Target: bacterial 2-amino-4-hydroxy-6-hydroxymethyldihydropteridine pyrophosphokinase.

Target sequence: MKTAFLGLGSNLGDRRGHLAEALRCLAADPAISIVGGSSVYESKPVGVLEQPDFMNMVVQVETTHPPLSLLSSCLGVEARLGRERRERWGPRNIDIDVLIYDQLLWCDDRLVLPHPRMHERSFVLTPLAEIAPDVNVNGVGALVLAARVGTEGLRRVASWGELAATAGIQ

Starting binder sequence: SIVNYEAVIKVFFKYNSDPEYGAAFMYSVYKNHGVSYEELVRILEELKKPEVIELFEKLIEENQ

Folding the sequences together gives this model.
Amino acid sequence: MKTAFLGLGSNLGDRRGHLAEALRCLAADPAISIVGGSSVYESKPVGVLEQPDFMNMVVQVETTHPPLSLLSSCLGVEARLGRERRERWGPRNIDIDVLIYDQLLWCDDRLVLPHPRMHERSFVLTPLAEIAPDVNVNGVGALVLAARVGTEGLRRVASWGELAATAGIQ
Amino acid sequence: SIVNYEAVIKVFFKYNSDPEYGAAFMYSVYKNHGVSYEELVRILEELKKPEVIELFEKLIEENQ
Repeated sequence: MKTAFLGLGSNLGDRRGHLAEALRCLAADPAISIVGGSSVYESKPVGVLEQPDFMNMVVQVETTHPPLSLLSSCLGVEARLGRERRERWGPRNIDIDVLIYDQLLWCDDRLVLPHPRMHERSFVLTPLAEIAPDVNVNGVGALVLAARVGTEGLRRVASWGELAATAGIQ
Repeated sequence: SIVNYEAVIKVFFKYNSDPEYGAAFMYSVYKNHGVSYEELVRILEELKKPEVIELFEKLIEENQ
């Protein structure tokens, strides 16, 4: 079993519902066990004027998937949520990023670990620090990075317990 | 799975300009992934990161 952290985001429609459905889909994969998750945070896009507000969270999973198989599972969930809606004309339903996979450094055309931009993203760092304040992000703990970036434009809008109950997971 | 640490380092510095964070990353690669000091300095010289080298060397010295 390997520990991984996934970033989930939704910016249109029933954003909490999309997050919950993504959790349900991830939990249905027998190679994935959801260990816990952060609160759901809403972010105001500063300097990005034409995007709707995101709801973001981070989940901790245990998995037997190698990194690229975990990525494929996440892409499959994104496709299922988009496939069930008119993707071309509909809102952004779900994004799932693989943020950290154990202590692995990985770089190919499909996947970079740790996620190459997470260090600048409060909507990743704040929820990550909530559940794993000491996790190593390129030599620095998540809480330290979260404090450095700050929480401007970010507010907590739902608990893990509320979202996990909606998703039907423990 | 294949660890391509040189490519990872190049991507890191594409998105990161803070030399202190850069040095922390290099120290983590040195200590946790077993890449030699000489290899890391060579890569940092190629990337023209002299400030990162200085801070990285300081971290090595401080943690001996």

All structures and binding effects here are inferred by computation, not observed in experiments.

## Candidate 1

Editing the binder's tyrosine 21 to lysine, phenylalanine 25 to methionine and asparagine 32 to glutamate is predicted to strongly disfavor binding. The candidate has no reliable placement on the target.

In the starting design, Tyr21 rests against the target's His119, Asn138, Val140 and Leu145 and hydrogen bonds to the Val137 backbone. Phe25 lies against the target's Asn138, their backbones hydrogen bonded, while Asn32 only grazes the target's Asn136. Trading two rings for flexible chains may dismantle this patch, although the edits cannot be separated. The starting design remains the parent sequence.

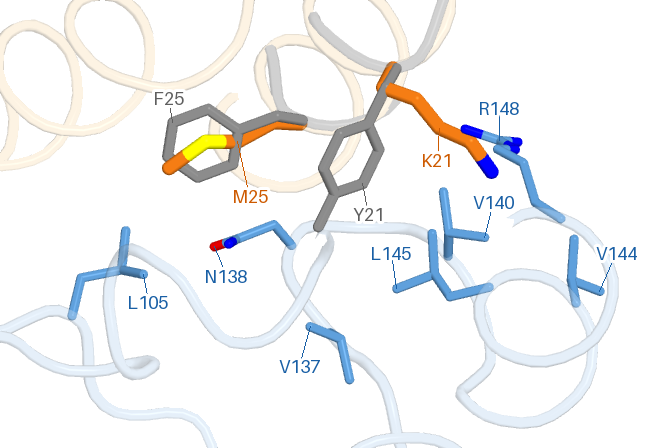
Tyrosine 21 to lysine and phenylalanine 25 to methionine, overlaid on the parent's pose near the target's Asn138, Val140 and Leu145, with old side chains gray, new ones orange and target residues blue. Throughout, dashed lines are the polar contacts of just the one model drawn; the text follows the consensus of the predictions, so the two can differ.

## Candidate 2

Logged valine 11 to phenylalanine. Predicted affinity for the target: much worsened.

Val11, in the binder's first helix, lightly touches the target's Cys107, Val112 and Pro116. With phenylalanine there, no dependable complex emerges. Light contact need not mean spare room, and the ring may be too bulky. The edit is dropped.

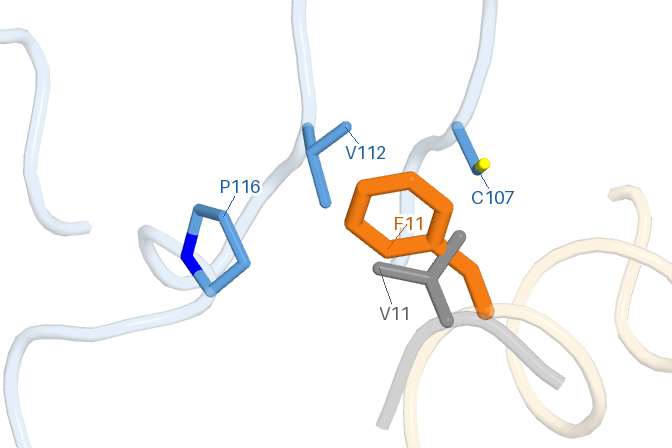
Valine 11 to phenylalanine beside the target's Cys107, Val112 and Pro116.

## Candidate 3

Under tyrosine 15 to tryptophan, tyrosine 21 to phenylalanine and histidine 33 to glutamine, the modelled interface becomes much weaker. The binder's position is left uncertain.

In the parent sequence, Tyr15 leans on the target's Pro116 and Arg117, and its backbone hydrogen bonds to His119. His33 meets the target's Leu105 and bonds to the Gln103 backbone. Phe21 keeps a ring but lacks tyrosine's hydrogen-bonding hydroxyl, one possible cost among several. None of the edits is kept.

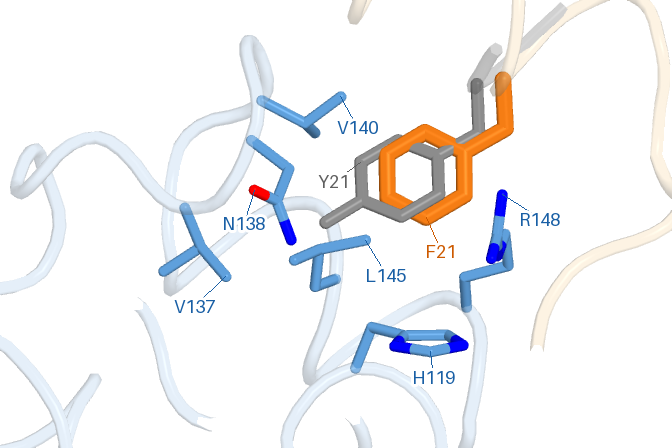
Tyrosine 21 to phenylalanine among the target's His119, Val137, Asn138, Val140 and Leu145.

## Candidate 4

Phenylalanine 12 to methionine, in the binder's first helix, is predicted to strongly disfavor binding.

Phe12 sits against the target's Asn138, and the methionine version finds no convincing pose. Both residues are hydrophobic, so the loss suggests that shape matters: a rigid, flat ring may cover the asparagine better than a flexible chain. Phe12 stays.

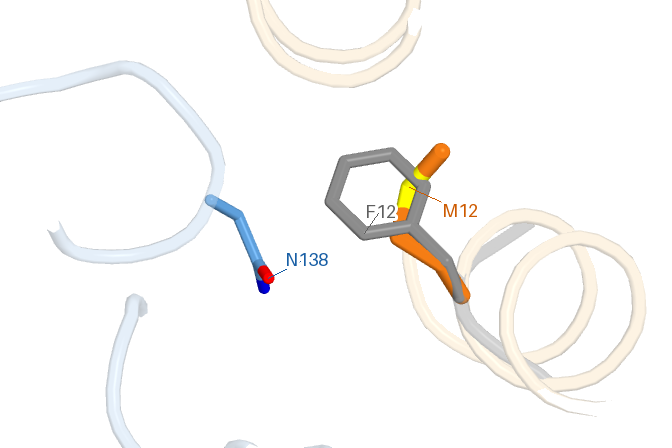
Phenylalanine 12 to methionine next to the target's Asn138.

## Candidate 5

Logged valine 11 to isoleucine. Computed affinity: much worsened.

Isoleucine is only one carbon larger than valine, yet the binder loses its defined placement. Together with the phenylalanine result, this suggests little tolerance for added bulk opposite the target's Cys107, Val112 and Pro116. Val11 stays.

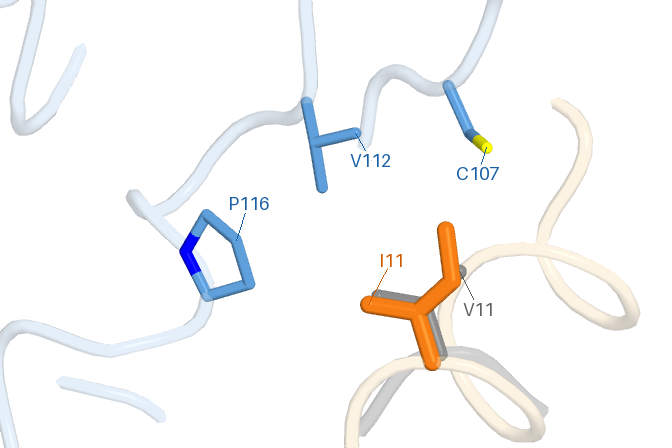
Valine 11 to isoleucine facing the target's Cys107, Val112 and Pro116.

## Candidate 6

Under asparagine 4 to tryptophan, tyrosine 21 to asparagine and alanine 24 to serine, the interface is expected to become far weaker. No trustworthy pose results.

The parent's Asn4 just brushes the target's Cys107, and Ala24 skims the target's Asn138, Gly139 and Val140. Asparagine at binder position 21 is probably too short and polar to replace tyrosine against the target's Val140 and Leu145, though the other edits may contribute. All are discarded.

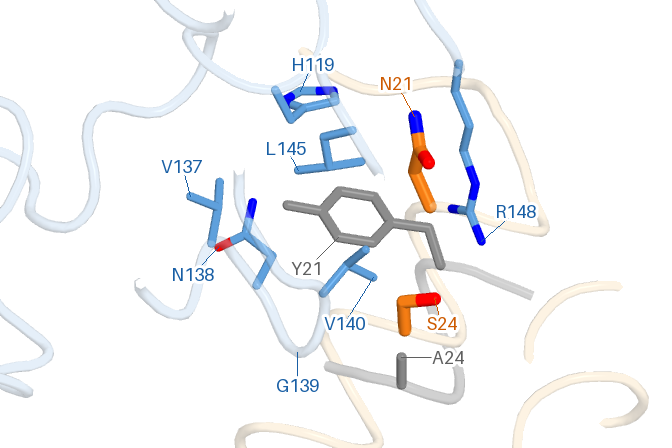
Tyrosine 21 to asparagine and alanine 24 to serine near the target's Asn138, Gly139, Val140 and Leu145.

## Candidate 7

Valine 29 to leucine, in the binder's second helix, is predicted to favor binding.

Like valine, leucine makes only glancing contact with the target's Leu105. The contact changes lie elsewhere: the binder's Tyr5 now rests on that leucine and Val11 on the target's Cys107, while Ser1 and Val8 lose their packing with the target's Trp106, and Ala7 with Cys107. Leucine, which suits helices better than valine, may subtly reseat the binder. This candidate becomes the parent sequence.

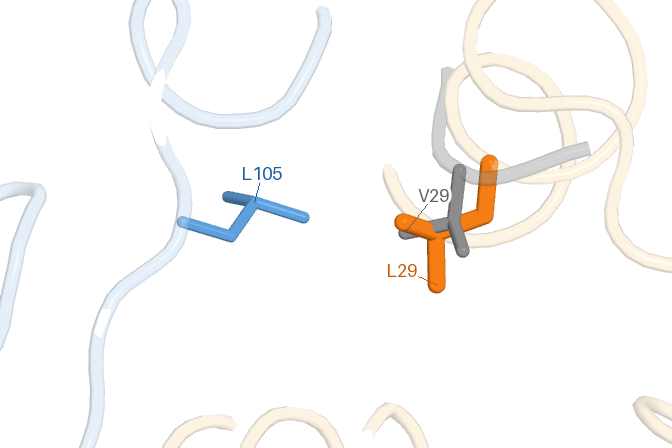
Valine 29 to leucine near the target's Leu105.

## Candidate 8

Logged asparagine 16 to serine and serine 28 to glutamate. Predicted affinity: improved.

In the binder's loop, Ser16 still touches the target's His119 but gives up the hydrogen bond Asn16 made to it. On the second helix, Ser28 hardly reached the target's Asn136 and Gly139, whereas Glu28 hydrogen bonds to Asn136 and lies along Asn138 and Gly139. The longer reach is a plausible source of the gain, but neither edit is tested alone. Both enter the parent sequence.

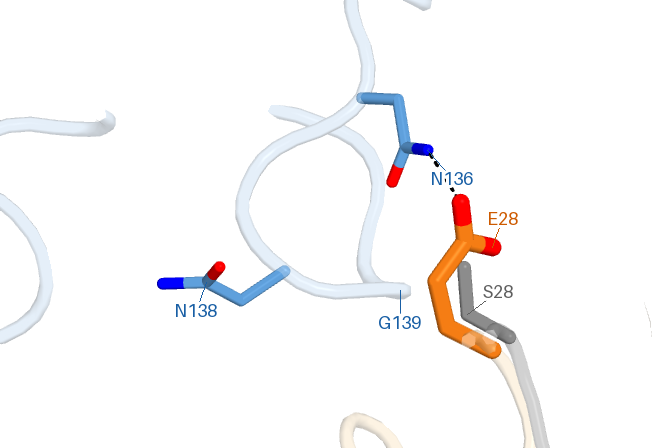
Serine 28 to glutamate beside the target's Asn136, Asn138 and Gly139.

## Candidate 9

Under glutamate 28 to lysine, the computed interface becomes weaker.

Lys28 preserves the hydrogen bond to the target's Asn136 and the packing along Asn138 and Gly139, and even adds a bond to Gln103. The contacts therefore do not explain the decline, which may reflect the reversed charge or greater flexibility. Glu28 is retained.

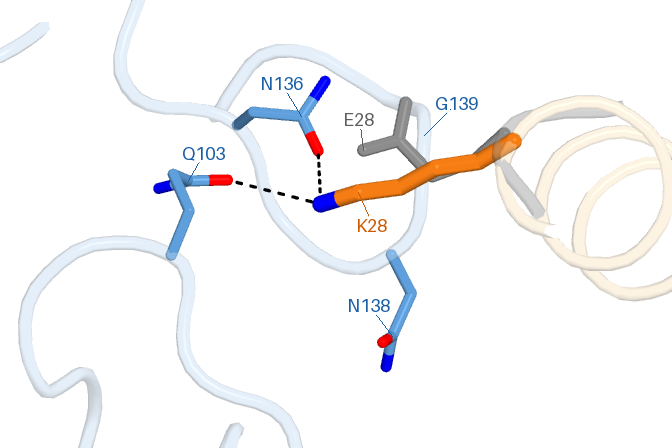
Glutamate 28 to lysine among the target's Gln103, Asn136, Asn138 and Gly139.

## Candidate 10

Phenylalanine 25 to asparagine, in the binder's second helix, is predicted to strongly disfavor binding.

The parent's Phe25 spans the target's Leu105 and Asn138, with a backbone hydrogen bond to the latter. Asparagine could in principle make that bond too, yet the complex is no longer well defined. The large nonpolar ring thus seems to be what holds this spot together. The edit is dropped.

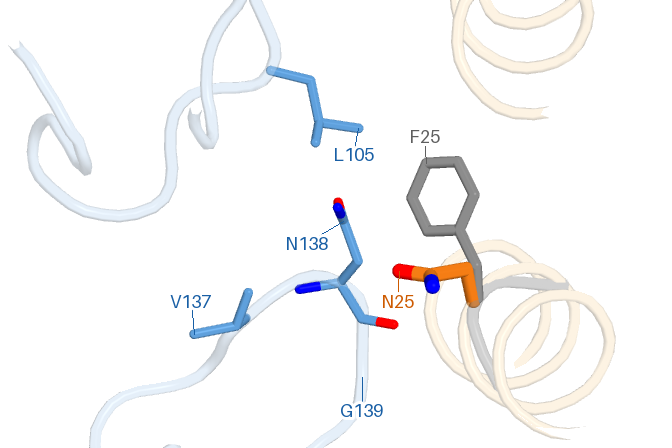
Phenylalanine 25 to asparagine, overlaid on the parent's pose near the target's Leu105 and Asn138.

## Candidate 11

Logged valine 11 to phenylalanine and tyrosine 15 to tryptophan. Expected affinity: much worsened.

Here the binder keeps a pose. Phe11 contacts the target's Cys107 and Val112, as valine does, and adds Pro116. Trp15 takes tyrosine's place on the target's Pro116 and Arg117, and the binder's Asp18 gains a salt bridge to the target's Arg148. These added contacts do not account for the loss, but Phe11 is suspect given its result in candidate 2. Neither edit is kept.

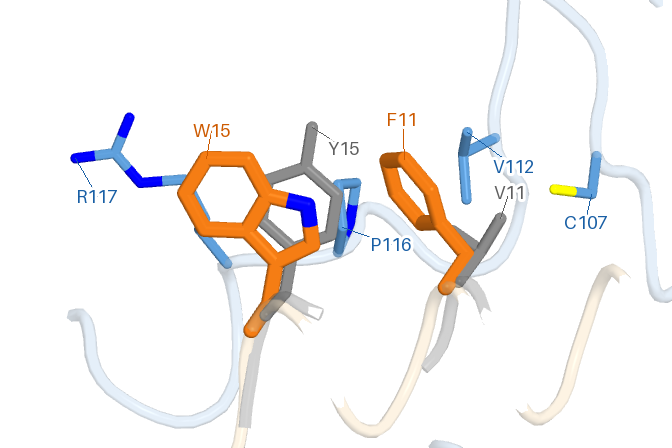
Valine 11 to phenylalanine and tyrosine 15 to tryptophan against the target's Cys107, Val112, Pro116 and Arg117.

## Candidate 12

Under alanine 7 to lysine, proline 50 to glutamate and glutamate 54 to lysine, the modelled interface becomes stronger.

Ala7 scarcely meets the target's Cys107. The longer Lys7 lies against it and hydrogen bonds to its backbone, a good use of an amine on a flexible chain. Positions 50 and 54, in the binder's fourth helix, have no lasting target contact before or after, but could affect the fold, so Lys7 cannot take sole credit. All three edits join the parent sequence.

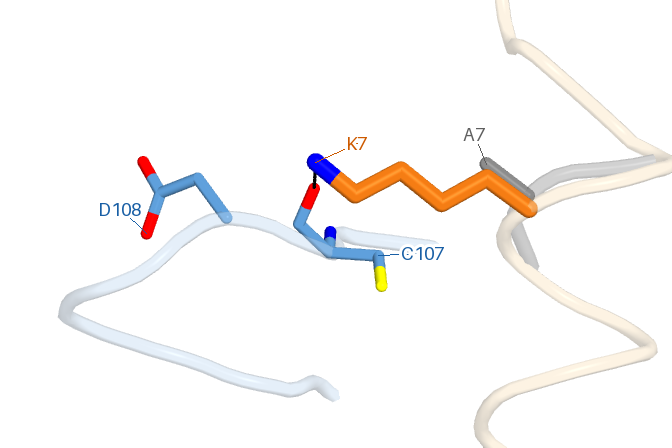
Alanine 7 to lysine beside the target's Cys107 and Asp108.

## Candidate 13

Editing valine 8 to glycine and glutamate 28 to aspartate is predicted to strongly disfavor binding. The binder has no reliable placement.

The parent's Val8 only grazes the target's Leu105 and Cys107, but glycine could loosen the first helix. Asp28 keeps glutamate's charge with less reach, and may fall short of the target's Asn136. Either could be responsible, and both are discarded.

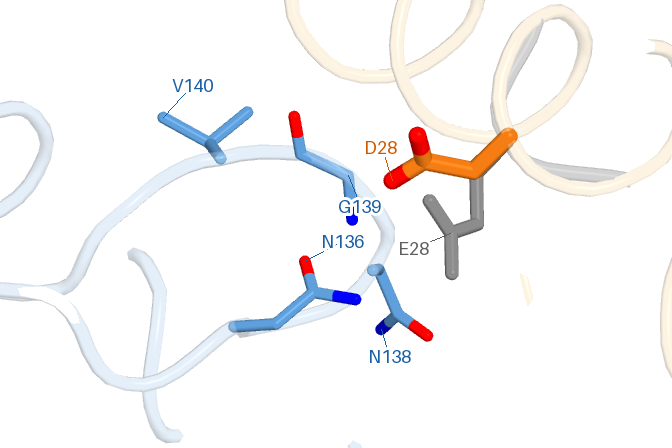
Glutamate 28 to aspartate, overlaid on the parent's pose near the target's Asn136, Asn138 and Gly139.

## Candidate 14

Logged valine 11 to isoleucine and phenylalanine 12 to proline. Predicted affinity: much worsened.

No credible complex forms. Isoleucine, already unfavorable alone, replaces the valine seated on the target's Cys107 and Val112. Proline removes the aromatic ring from the target's Asn138 and, lacking a backbone NH, probably distorts the binder's helix. The parent sequence stands.

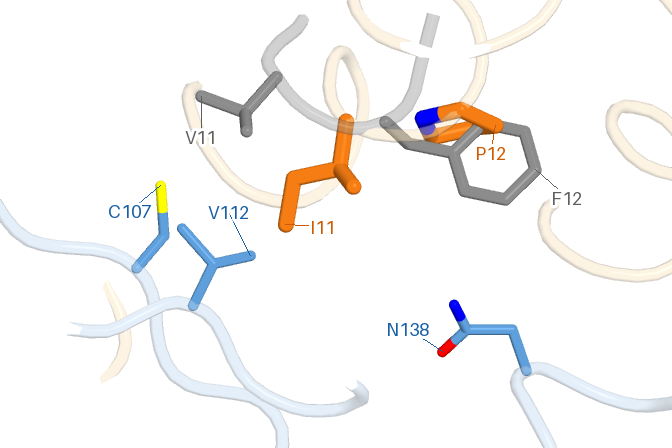
Valine 11 to isoleucine and phenylalanine 12 to proline near the target's Cys107, Val112 and Asn138.

## Candidate 15

Under valine 8 to threonine and phenylalanine 12 to leucine, the interface is expected to become weaker.

Leu12 still rests on the target's Asn138, while the more polar Thr8 keeps a faint touch on the target's Cys107 but leaves Leu105. Packing also disappears between the binder's Tyr5 and the target's Leu105, and between the binder's Glu28 and the target's Asn138. The fit appears to loosen, through either edit or both. Neither is kept.

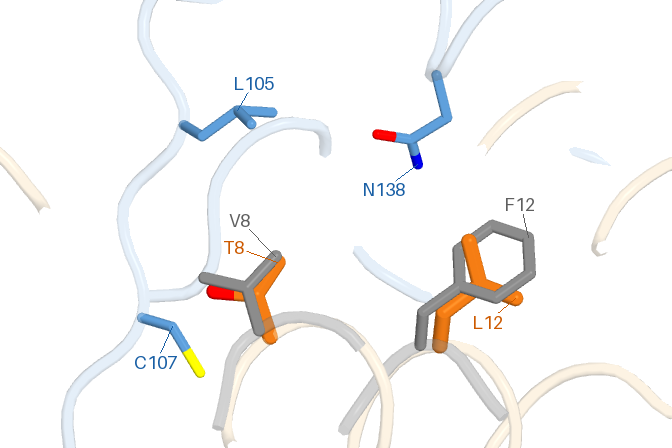
Valine 8 to threonine and phenylalanine 12 to leucine beside the target's Leu105, Cys107 and Asn138.

## Candidate 16

Tyrosine 15 to tryptophan, in the binder's first helix, has a roughly neutral influence on predicted binding.

Trp15 covers the target's Pro116 and Arg117 as tyrosine does, although the backbone bond to His119 is lost, as is the binder's Tyr5 contact with the target's Leu105. Either ring seems acceptable here, which suggests that the accompanying edits drove the losses in candidates 3 and 11. Tyr15 stays.

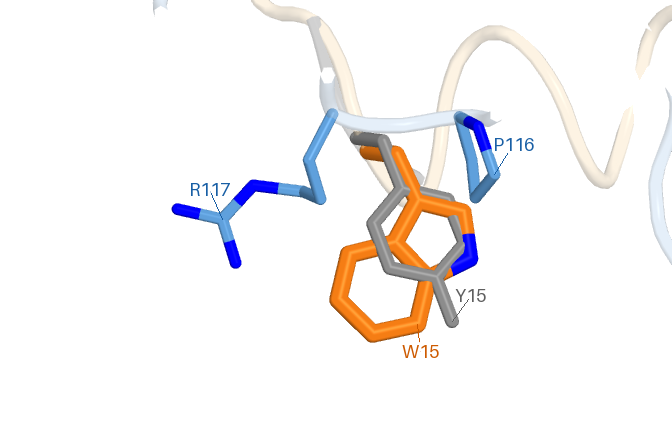
Tyrosine 15 to tryptophan against the target's Pro116 and Arg117.

## Best design

Candidate 12 is the best overall, with a confidently modelled interface and far better predicted binding than the start. It carries Lys7, Ser16, Glu28, Leu29, Glu50 and Lys54.

Final binder sequence: SIVNYEKVIKVFFKYSSDPEYGAAFMYELYKNHGVSYEELVRILEELKKEEVIKLFEKLIEENQ

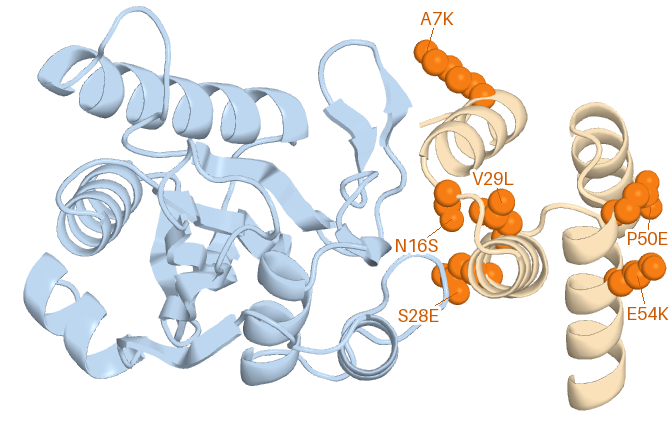
The whole final complex, with the target pale blue, the binder pale orange and side chains that differ from the start shown as orange spheres.

## What the target wants

The predictions favor aromatic side chains at binder positions 12, 21 and 25, gathered around the target's Asn138. Phe12 and Phe25 are each supported by single edits. Tyr21, which ends up hydrogen bonded to the target's Asn138 and also covers His119, Val140 and Leu145, is only ever changed alongside other residues. Binder position 15 takes tyrosine or tryptophan against the target's Pro116 and Arg117.

The target's Cys107 and Val112 appear to want the compact valine at binder position 11. Its Leu105 is covered by the binder's Tyr5, Phe25 and His33, with leucine preferred to valine nearby at position 29. Long polar side chains feature in the improved designs: the binder's Lys7 reaches the target's Cys107 backbone, and Glu28 reaches the target's Asn136.

The predictions argue against enlarging Val11, replacing the rings around the target's Asn138, or putting lysine at position 28, and less certainly against aspartate at 28 or glycine and proline in the first helix. Extra contacts alone do not ensure better predicted binding.